# Substitutions in a minibinder against a copper efflux regulator

Target, a bacterial MerR family copper efflux regulator: MTYFTIGKLSRALGIRPDTIRYYERNGLLPPPARSSAGYRTYGDADLERVRFIRKGQQLGFTLREIGSLLDLRASDTATTADVLAITESKINEATTRIDDLTRIKTALSALSAQCSIDIPIADCPILAHLASIPRGSPPGDGDPHAARAVKASI

Starting binder, 70 residues: GGFFDKLSEDVQKIFDEAIMDSYNLEVLFVSLMERLKKSGLASEDTLNRAKEIYLKSSNMDDFIYYLHND

A model of the two together, with the target as the first chain:
């Protein structure tokens, strides 16, 4: 039976203690046991639960969806149909993102095909395209470029 | 202490809900800013501090850390 302080759990998982506290506050981890000195203590079940959470995030599940999966796993009455419903929703979201990225790839390939190497930057058709105002069409109809620009432009 | 602890419970909930509904830092930040602006409960200082925290974060764990320690 393994015993962890929050610091030891944090190091074992490679995550910050603040993340562990967030999970506790938001119901992803149960309230921890307390030592006689009053500090949080964790066992192997907590380690495994956090690993489950981290794997779910790697697959693109939100923390709320992971919470639902954890609840289903603990349920006496849940079936695989319940898990498949959550997973199918994520597959559909992933398909939409692949379609959007495919459109971006196609657009960039077309722009790149127009550009001759070693011409003056003022003649670059890629930069000219990005600077233009589209006739009759608003930019960014679900365009992921808007989301990417936020961090760079701040 | 810190910035997060000084926020009202309603604003704290907005941060926690945005984190819960996100799978990465970029989704988190976009969702958070939309929620904060729609609520009418977040001051301009709160919006600016959320941006500062986002800019120095590499992932959601960093965001949670700086939120509580900035």
């Amino acid at each position: 039976m393994t015993y962890f302080t929050i610091g030891k759990l944090s190091r074992a998982l490679g995550i910050r203690p603040d993340t562990i506290r967030y999970y506790e506050r938001n119901g992803l981890l149960p309230p921890p046991a307390r030592s006689s000195a009053g500090y949080r203590t964790y066992g192997d079940a907590d380690l495994e639960r956090v690993r489950f959470i981290r794997k779910g995030q790697q697959l693109g599940f939100t923390l709320r969806e992971i919470g639902s999966l954890l609840d289903l796993r603990a349920s006496d009455t849940a079936t695989t149909a319940d898990v498949l419903a959550i997973t199918e929703s994520k597959i559909n979201e992933a398909t939409t993102r692949i379609d959007d990225l495919t459109r971006i790839k196609t657009a960039l390939s077309a722009l790149s095909a127009q550009c001759s190497i070693d011409i003056p930057i003022a003649d670059c058709p890629i930069l000219a395209h990005l600077a233009s105002i589209p006739r009759g069409s608003p930019p960014g109809d679900g365009d992921p470029h808007a989301a990417r620009a936020v961090k760079a432009s701040i | 202490g810190g910035f997060f602890d000084k926020l009202s419970e309603d604003v704290q909930k907005i941060f926690d809900e945005a984190i819960m509904d996100s799978y990465n830092l970029e989704v988190l930040f976009v969702s958070l800013m939309e929620r904060l602006k729609k609520s009418g409960l977040a001051s301009e200082d709160t919006l600016n501090r959320a941006k500062e925290i986002y800019l120095k974060s590499s992932n959601m764990d960093d965001f949670i850390y700086y939120l509580h320690n900035d």

The site centered on the target's helical Tyr22 and Leu63, bordered by Arg16, Arg25, Arg54 and Arg64. The binder approached it mainly with its first and fourth helices. Every structure and outcome here came from prediction, with no experiment behind it.

Each mutant altered the binder and was compared with the reference, the best design up to that point.

## Asp16 to Pro, Asp62 to Ser

This mutant ranked far worse and could not be docked reliably. Asp16 and Asp62 had formed salt bridges with the target's Arg25 and Arg16, respectively. Both charges were removed, and proline may also have distorted the first helix.

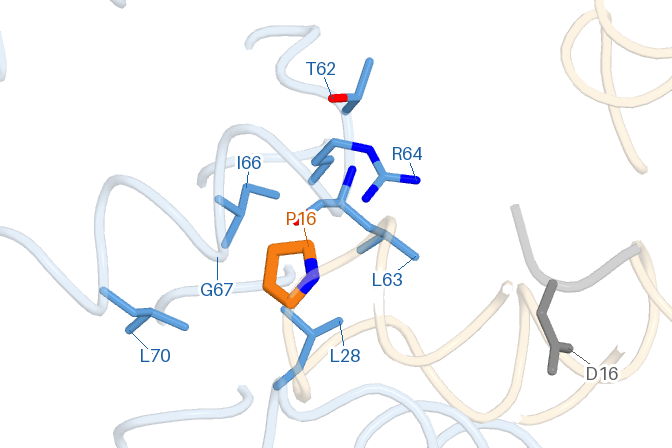
Asp16 to Pro overlaid on the reference pose near target Leu63 and Arg64, with the old side chain gray, the new orange and target residues blue. The close-ups each come from a single predicted structure, whose polar contacts are dashed; a bond that most other predictions lack is treated as absent in the text.

## Tyr54 to His, Asp61 to Glu

The pair was predicted to be neutral, and the reference stayed. Glu61 kept the salt bridge to target Arg54 and touched Ile15 and Thr19, but lost the hydrogen bond to Thr19. Binder positions 54 and 29 both left target Ile154, suggesting that contact was dispensable.

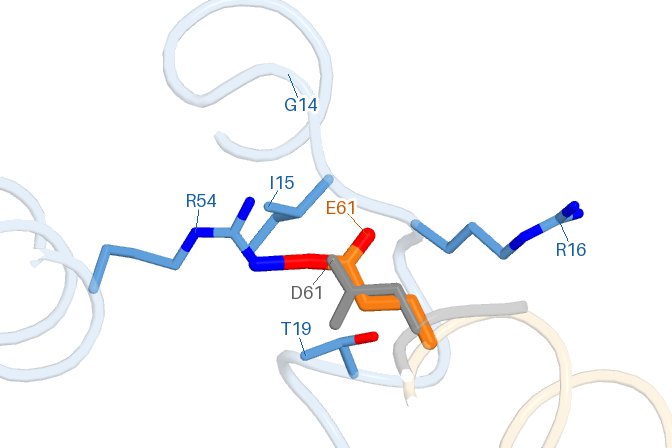
Asp61 to Glu beside target Ile15, Thr19 and Arg54.

## Phe4 to Leu, Asp61 to Glu

These substitutions ranked far lower, leaving the binder's placement uncertain. Phe4 had only grazed target Arg25. Because Glu61 had just been tolerated, suspicion fell on Leu4, though it was not tested alone.

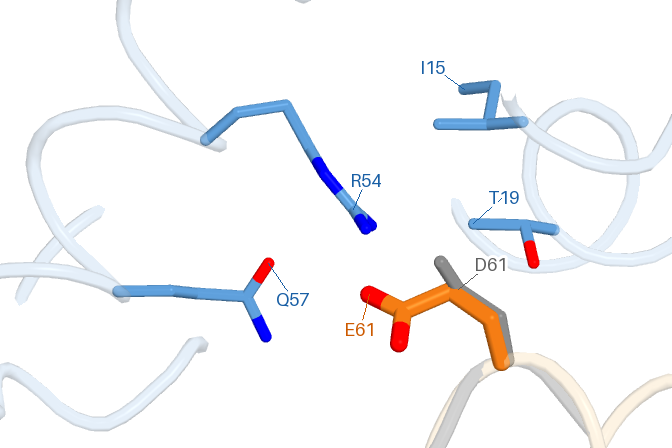
Asp61 to Glu overlaid on the reference pose near target Thr19 and Arg54.

## Ile19 to Pro, Phe29 to Trp

The prediction was strongly deleterious, with no dependable binding mode. Ile19 had rested against target Tyr22, and Phe29 against target Ile154. Proline could have broken the first helix, or bulky tryptophan could have crowded the second.

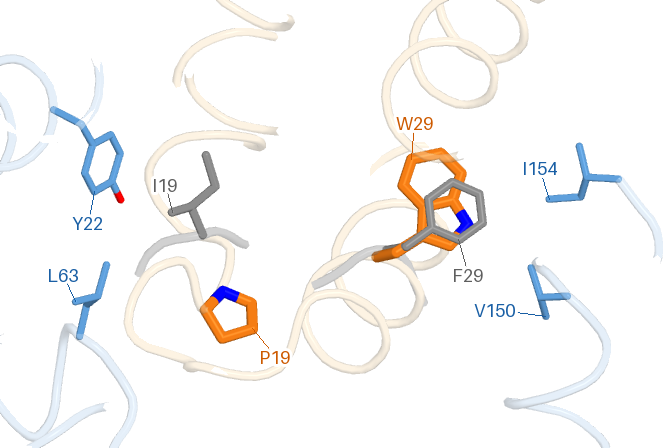
Ile19 to Pro and Phe29 to Trp overlaid on the reference pose near target Tyr22 and Ile154.

## Asp16 to Glu, Met20 to Arg

This mutant ranked much worse, and its pose was unresolved. Met20 had nestled among the target's Tyr22, Asn26, Leu63 and Arg64, where a positive charge would plausibly fit poorly. Glu16 kept its charge, but its extra length might have disturbed the contacts with target Tyr22 and Arg25.

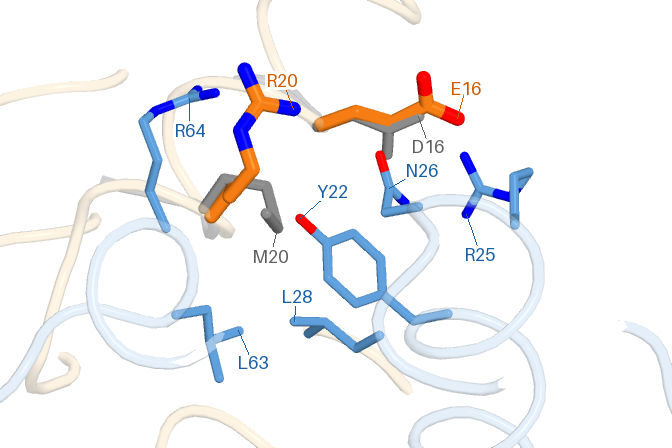
Met20 to Arg and Asp16 to Glu overlaid on the reference pose near target Tyr22, Arg25 and Leu63.

## Ile19 to Phe

This substitution ranked far better and became the reference. Isoleucine had touched target Tyr22, whereas phenylalanine also reached Leu63, probably filling the hydrophobic space between them. Nearby, binder Met20 gained contact with target Leu28, and binder Ser22 formed a backbone hydrogen bond with target Leu63. Binder Asp16 and Met20 gave up some contacts with target Tyr22, though Asp16 found a different hydrogen bond to it.

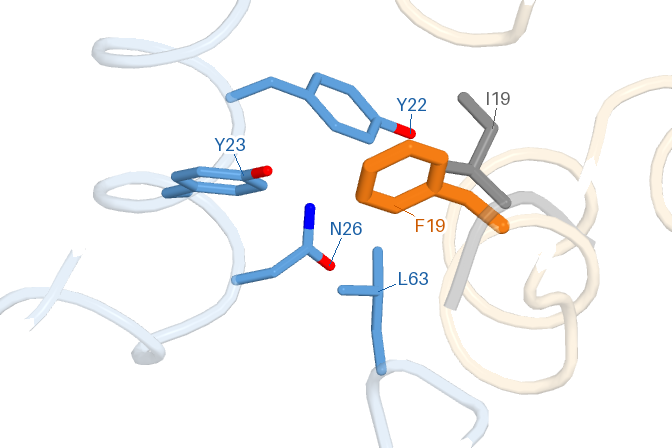
Ile19 to Phe among target Tyr22, Tyr23, Asn26 and Leu63.

## Glu17 to Arg, Tyr65 to Glu

The mutant ranked far below the new reference and lacked a trustworthy pose. Glu17 had paired with target Arg64, so reversing its charge may have introduced repulsion. Glu65 also removed the ring that had lain against target Arg16.

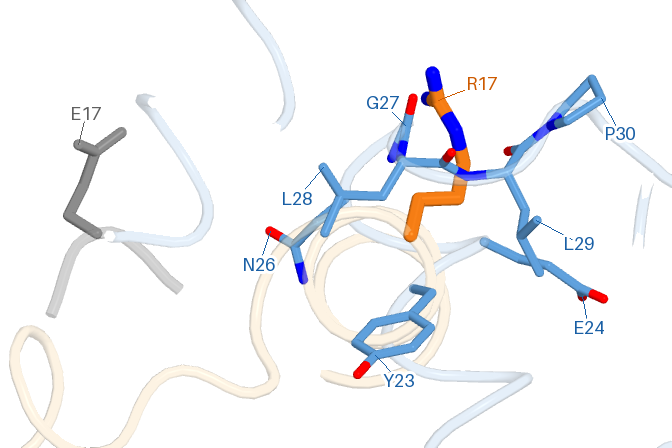
Glu17 to Arg overlaid on the reference pose near target Glu24, Asn26 and Leu28.

## Asn24 to Arg, Leu55 to Glu

Together these were predicted to be beneficial, and both were carried forward. The contacts did not explain the gain. Neither position had consistently touched the target in the reference, Glu55 still did not, and Arg24 sat near the like-charged target Arg97.

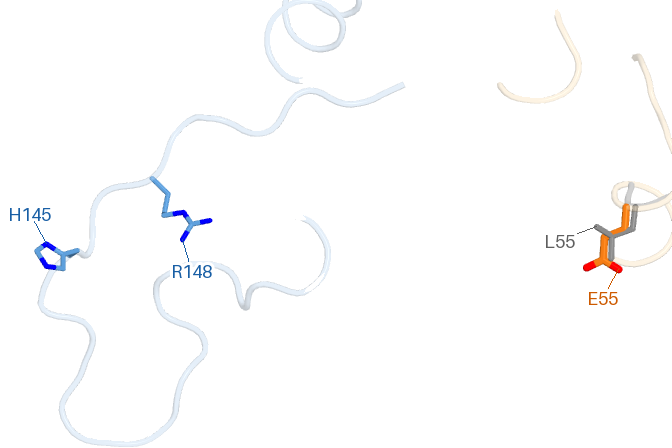
Leu55 to Glu with target His145 and Arg148.

## Leu41 to Lys, His68 to Tyr

This mutant ranked about level with the reference and was not kept. Loop position 41 had no lasting target contact either way. Tyr68 retained histidine's contact with target Tyr22 and added Asp18, without evident benefit.

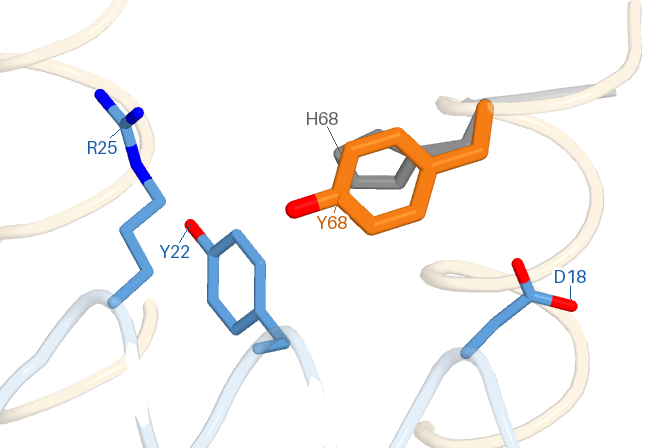
His68 to Tyr beside target Asp18, Tyr22 and Arg25.

## Phe15 to Tyr, Tyr23 to Phe

The pair ranked far lower, and no convincing complex emerged. Phe15 had brushed target Tyr22, while the binder's Tyr23 had covered target Gly60. Those contacts offered little explanation for such a large response to adding one hydroxyl and removing another.

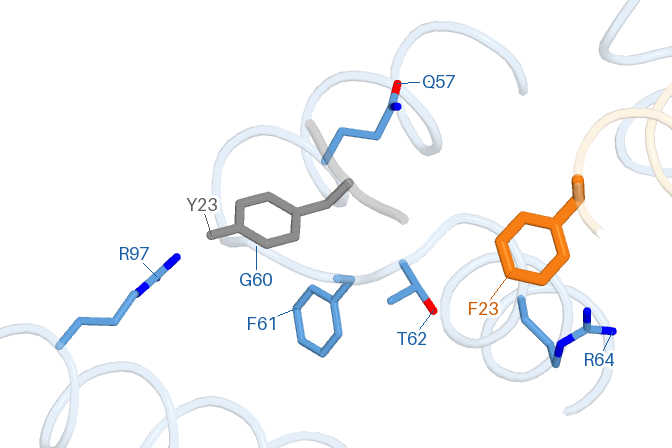
Tyr23 to Phe overlaid on the reference pose near target Gly60, Phe61 and Arg97.

## Asp62 to Asn, Ile64 to Met

These substitutions were predicted to be highly deleterious, leaving the docking in doubt. Asn62 lacked the charge that had paired with target Arg16. Flexible methionine may also have fitted less well where branched Ile64 had met the target's Asp18, Thr19 and Tyr22.

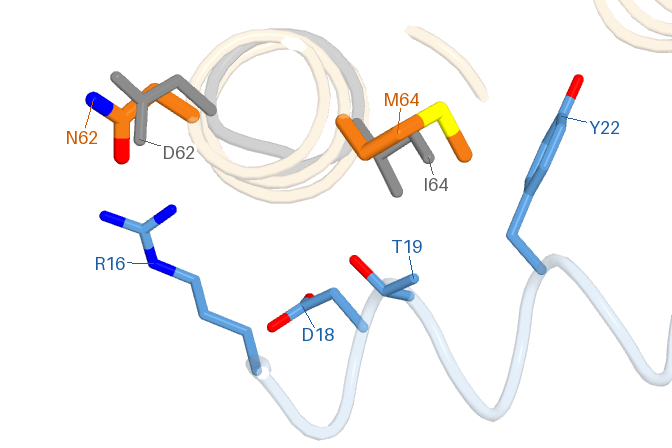
Ile64 to Met and Asp62 to Asn overlaid on the reference pose near target Arg16, Thr19 and Tyr22.

## Ser22 to Asn

On its own, this substitution ranked far worse. The binder adopted a different pose, and Asn22 lost serine's backbone hydrogen bond to target Leu63. Since either residue has the necessary backbone atoms, the larger side chain perhaps altered the loop's shape or fit.

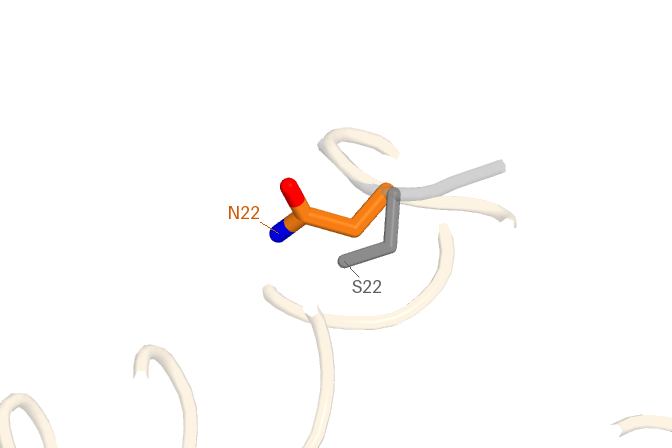
Ser22 to Asn, with the reference binder overlaid on the new pose and no target residue close enough to draw.

## Leu28 to Tyr, His68 to Phe

This mutant ranked higher and replaced the reference. Tyr28 lightly touched target Tyr22, which leucine had not, and Phe68 kept histidine's contact with that ring. Binder Asp16 regained its earlier contacts with target Tyr22, and binder Phe19 reached target Tyr23. Closer aromatic packing may have helped, but neither substitution could be credited alone.

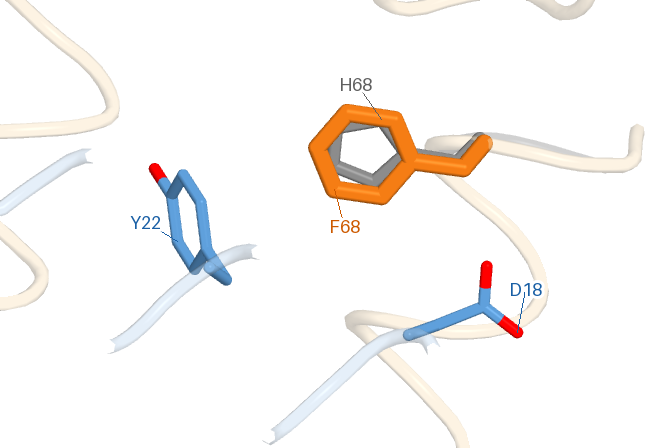
His68 to Phe beside target Asp18 and Tyr22.

## Asp16 to Tyr

The substitution ranked lower. Tyr16 still touched the target's Tyr22, Arg25 and Asn26 and hydrogen-bonded to Arg25, but lost aspartate's salt bridge and its hydrogen bonds to Tyr22. Binder Phe4 also left target Arg25. New contacts elsewhere, including a salt bridge from binder Asp5 to that arginine, apparently did not compensate.

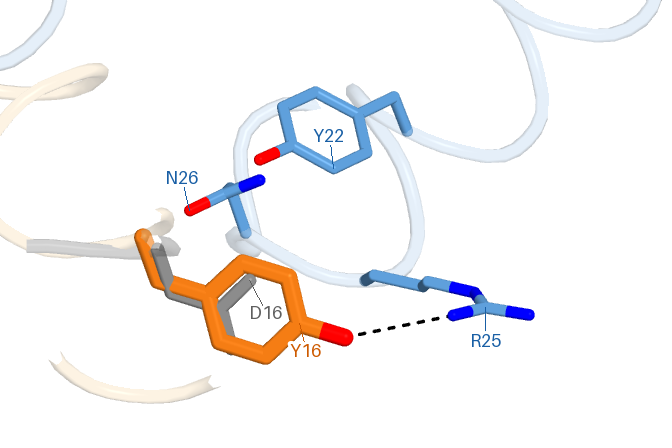
Asp16 to Tyr beside target Tyr22, Arg25 and Asn26.

## Phe4 to Pro, Asp61 to Asn

This combination ranked much lower and gave no reliable pose. Phe4 had by then settled against target Tyr22 and Arg25, and proline removed its aromatic ring. Asn61 could still form hydrogen bonds, but not aspartate's salt bridge to target Arg54.

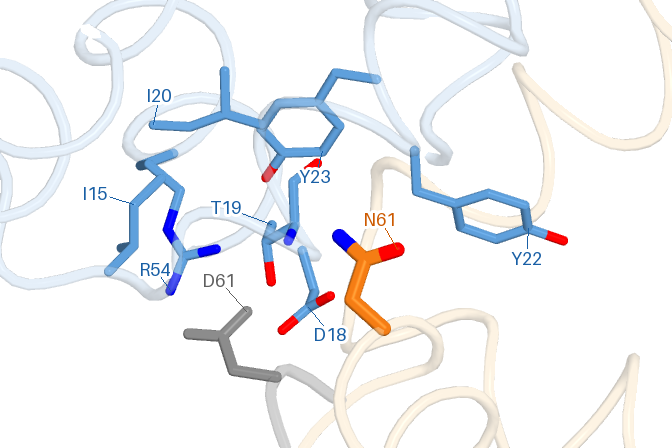
Asp61 to Asn overlaid on the reference pose near target Thr19 and Arg54.

## Asp61 to Ala, Asp62 to Trp

The mutant ranked far worse, with its position on the target undetermined. The aspartates had paired with target Arg54 and Arg16, and Asp61 had also hydrogen-bonded to target Thr19. Losing both charges was a likely cause, although tryptophan's bulk could have contributed.

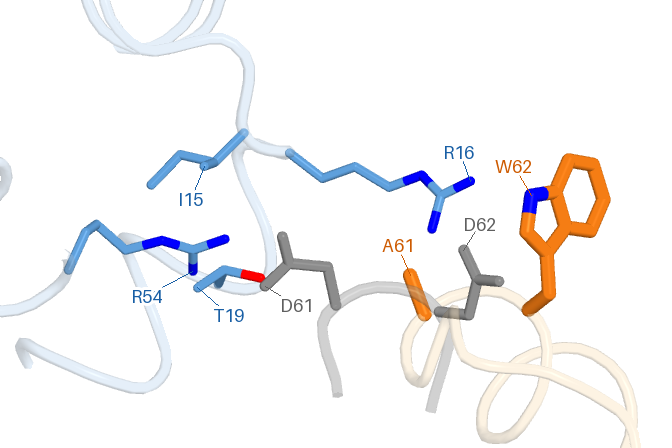
Asp61 to Ala and Asp62 to Trp overlaid on the reference pose near target Arg16, Thr19 and Arg54.

## The final design

The best design carried Phe19, Arg24, Tyr28, Glu55 and Phe68. It ranked far above the start, and its interface was predicted with confidence.

Final sequence: GGFFDKLSEDVQKIFDEAFMDSYRLEVYFVSLMERLKKSGLASEDTLNRAKEIYEKSSNMDDFIYYLFND

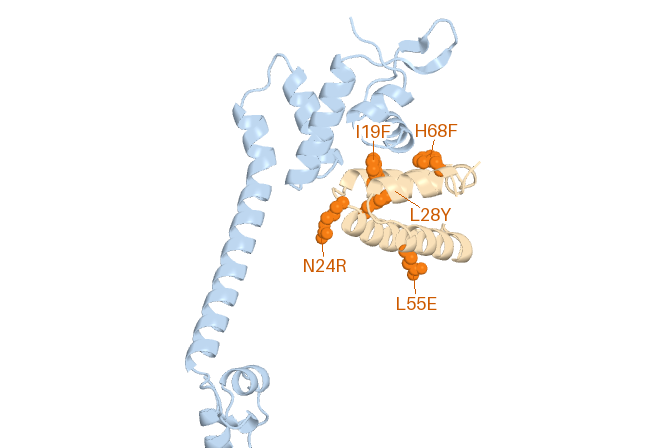
The final complex, with the target pale blue, the binder pale orange and the substituted side chains as orange spheres.

## What the predictions favored

The predictions favored hydrophobic side chains around the target's Tyr22 and Leu63. Binder Phe19 had the clearest support, with Met20 beside it and Phe4, Ile64 and Phe68 also covering target Tyr22. In the adjoining binder loop, small Ser22 was preferred to asparagine, and Tyr23 lay over target Gly60.

Around this center, the favored designs met the target's arginines with acidic binder residues: Asp16 for Arg25, Glu17 and Asp21 for Arg64, Asp61 for Arg54, and Asp62 for Arg16. Glutamate also appeared acceptable at position 61.

The changes to avoid were removing or reversing those charges, placing proline in the first helix, putting arginine at position 20 and replacing Phe4. Most of these warnings came from paired substitutions, so they were less certain than the single-substitution results at positions 16, 19 and 22.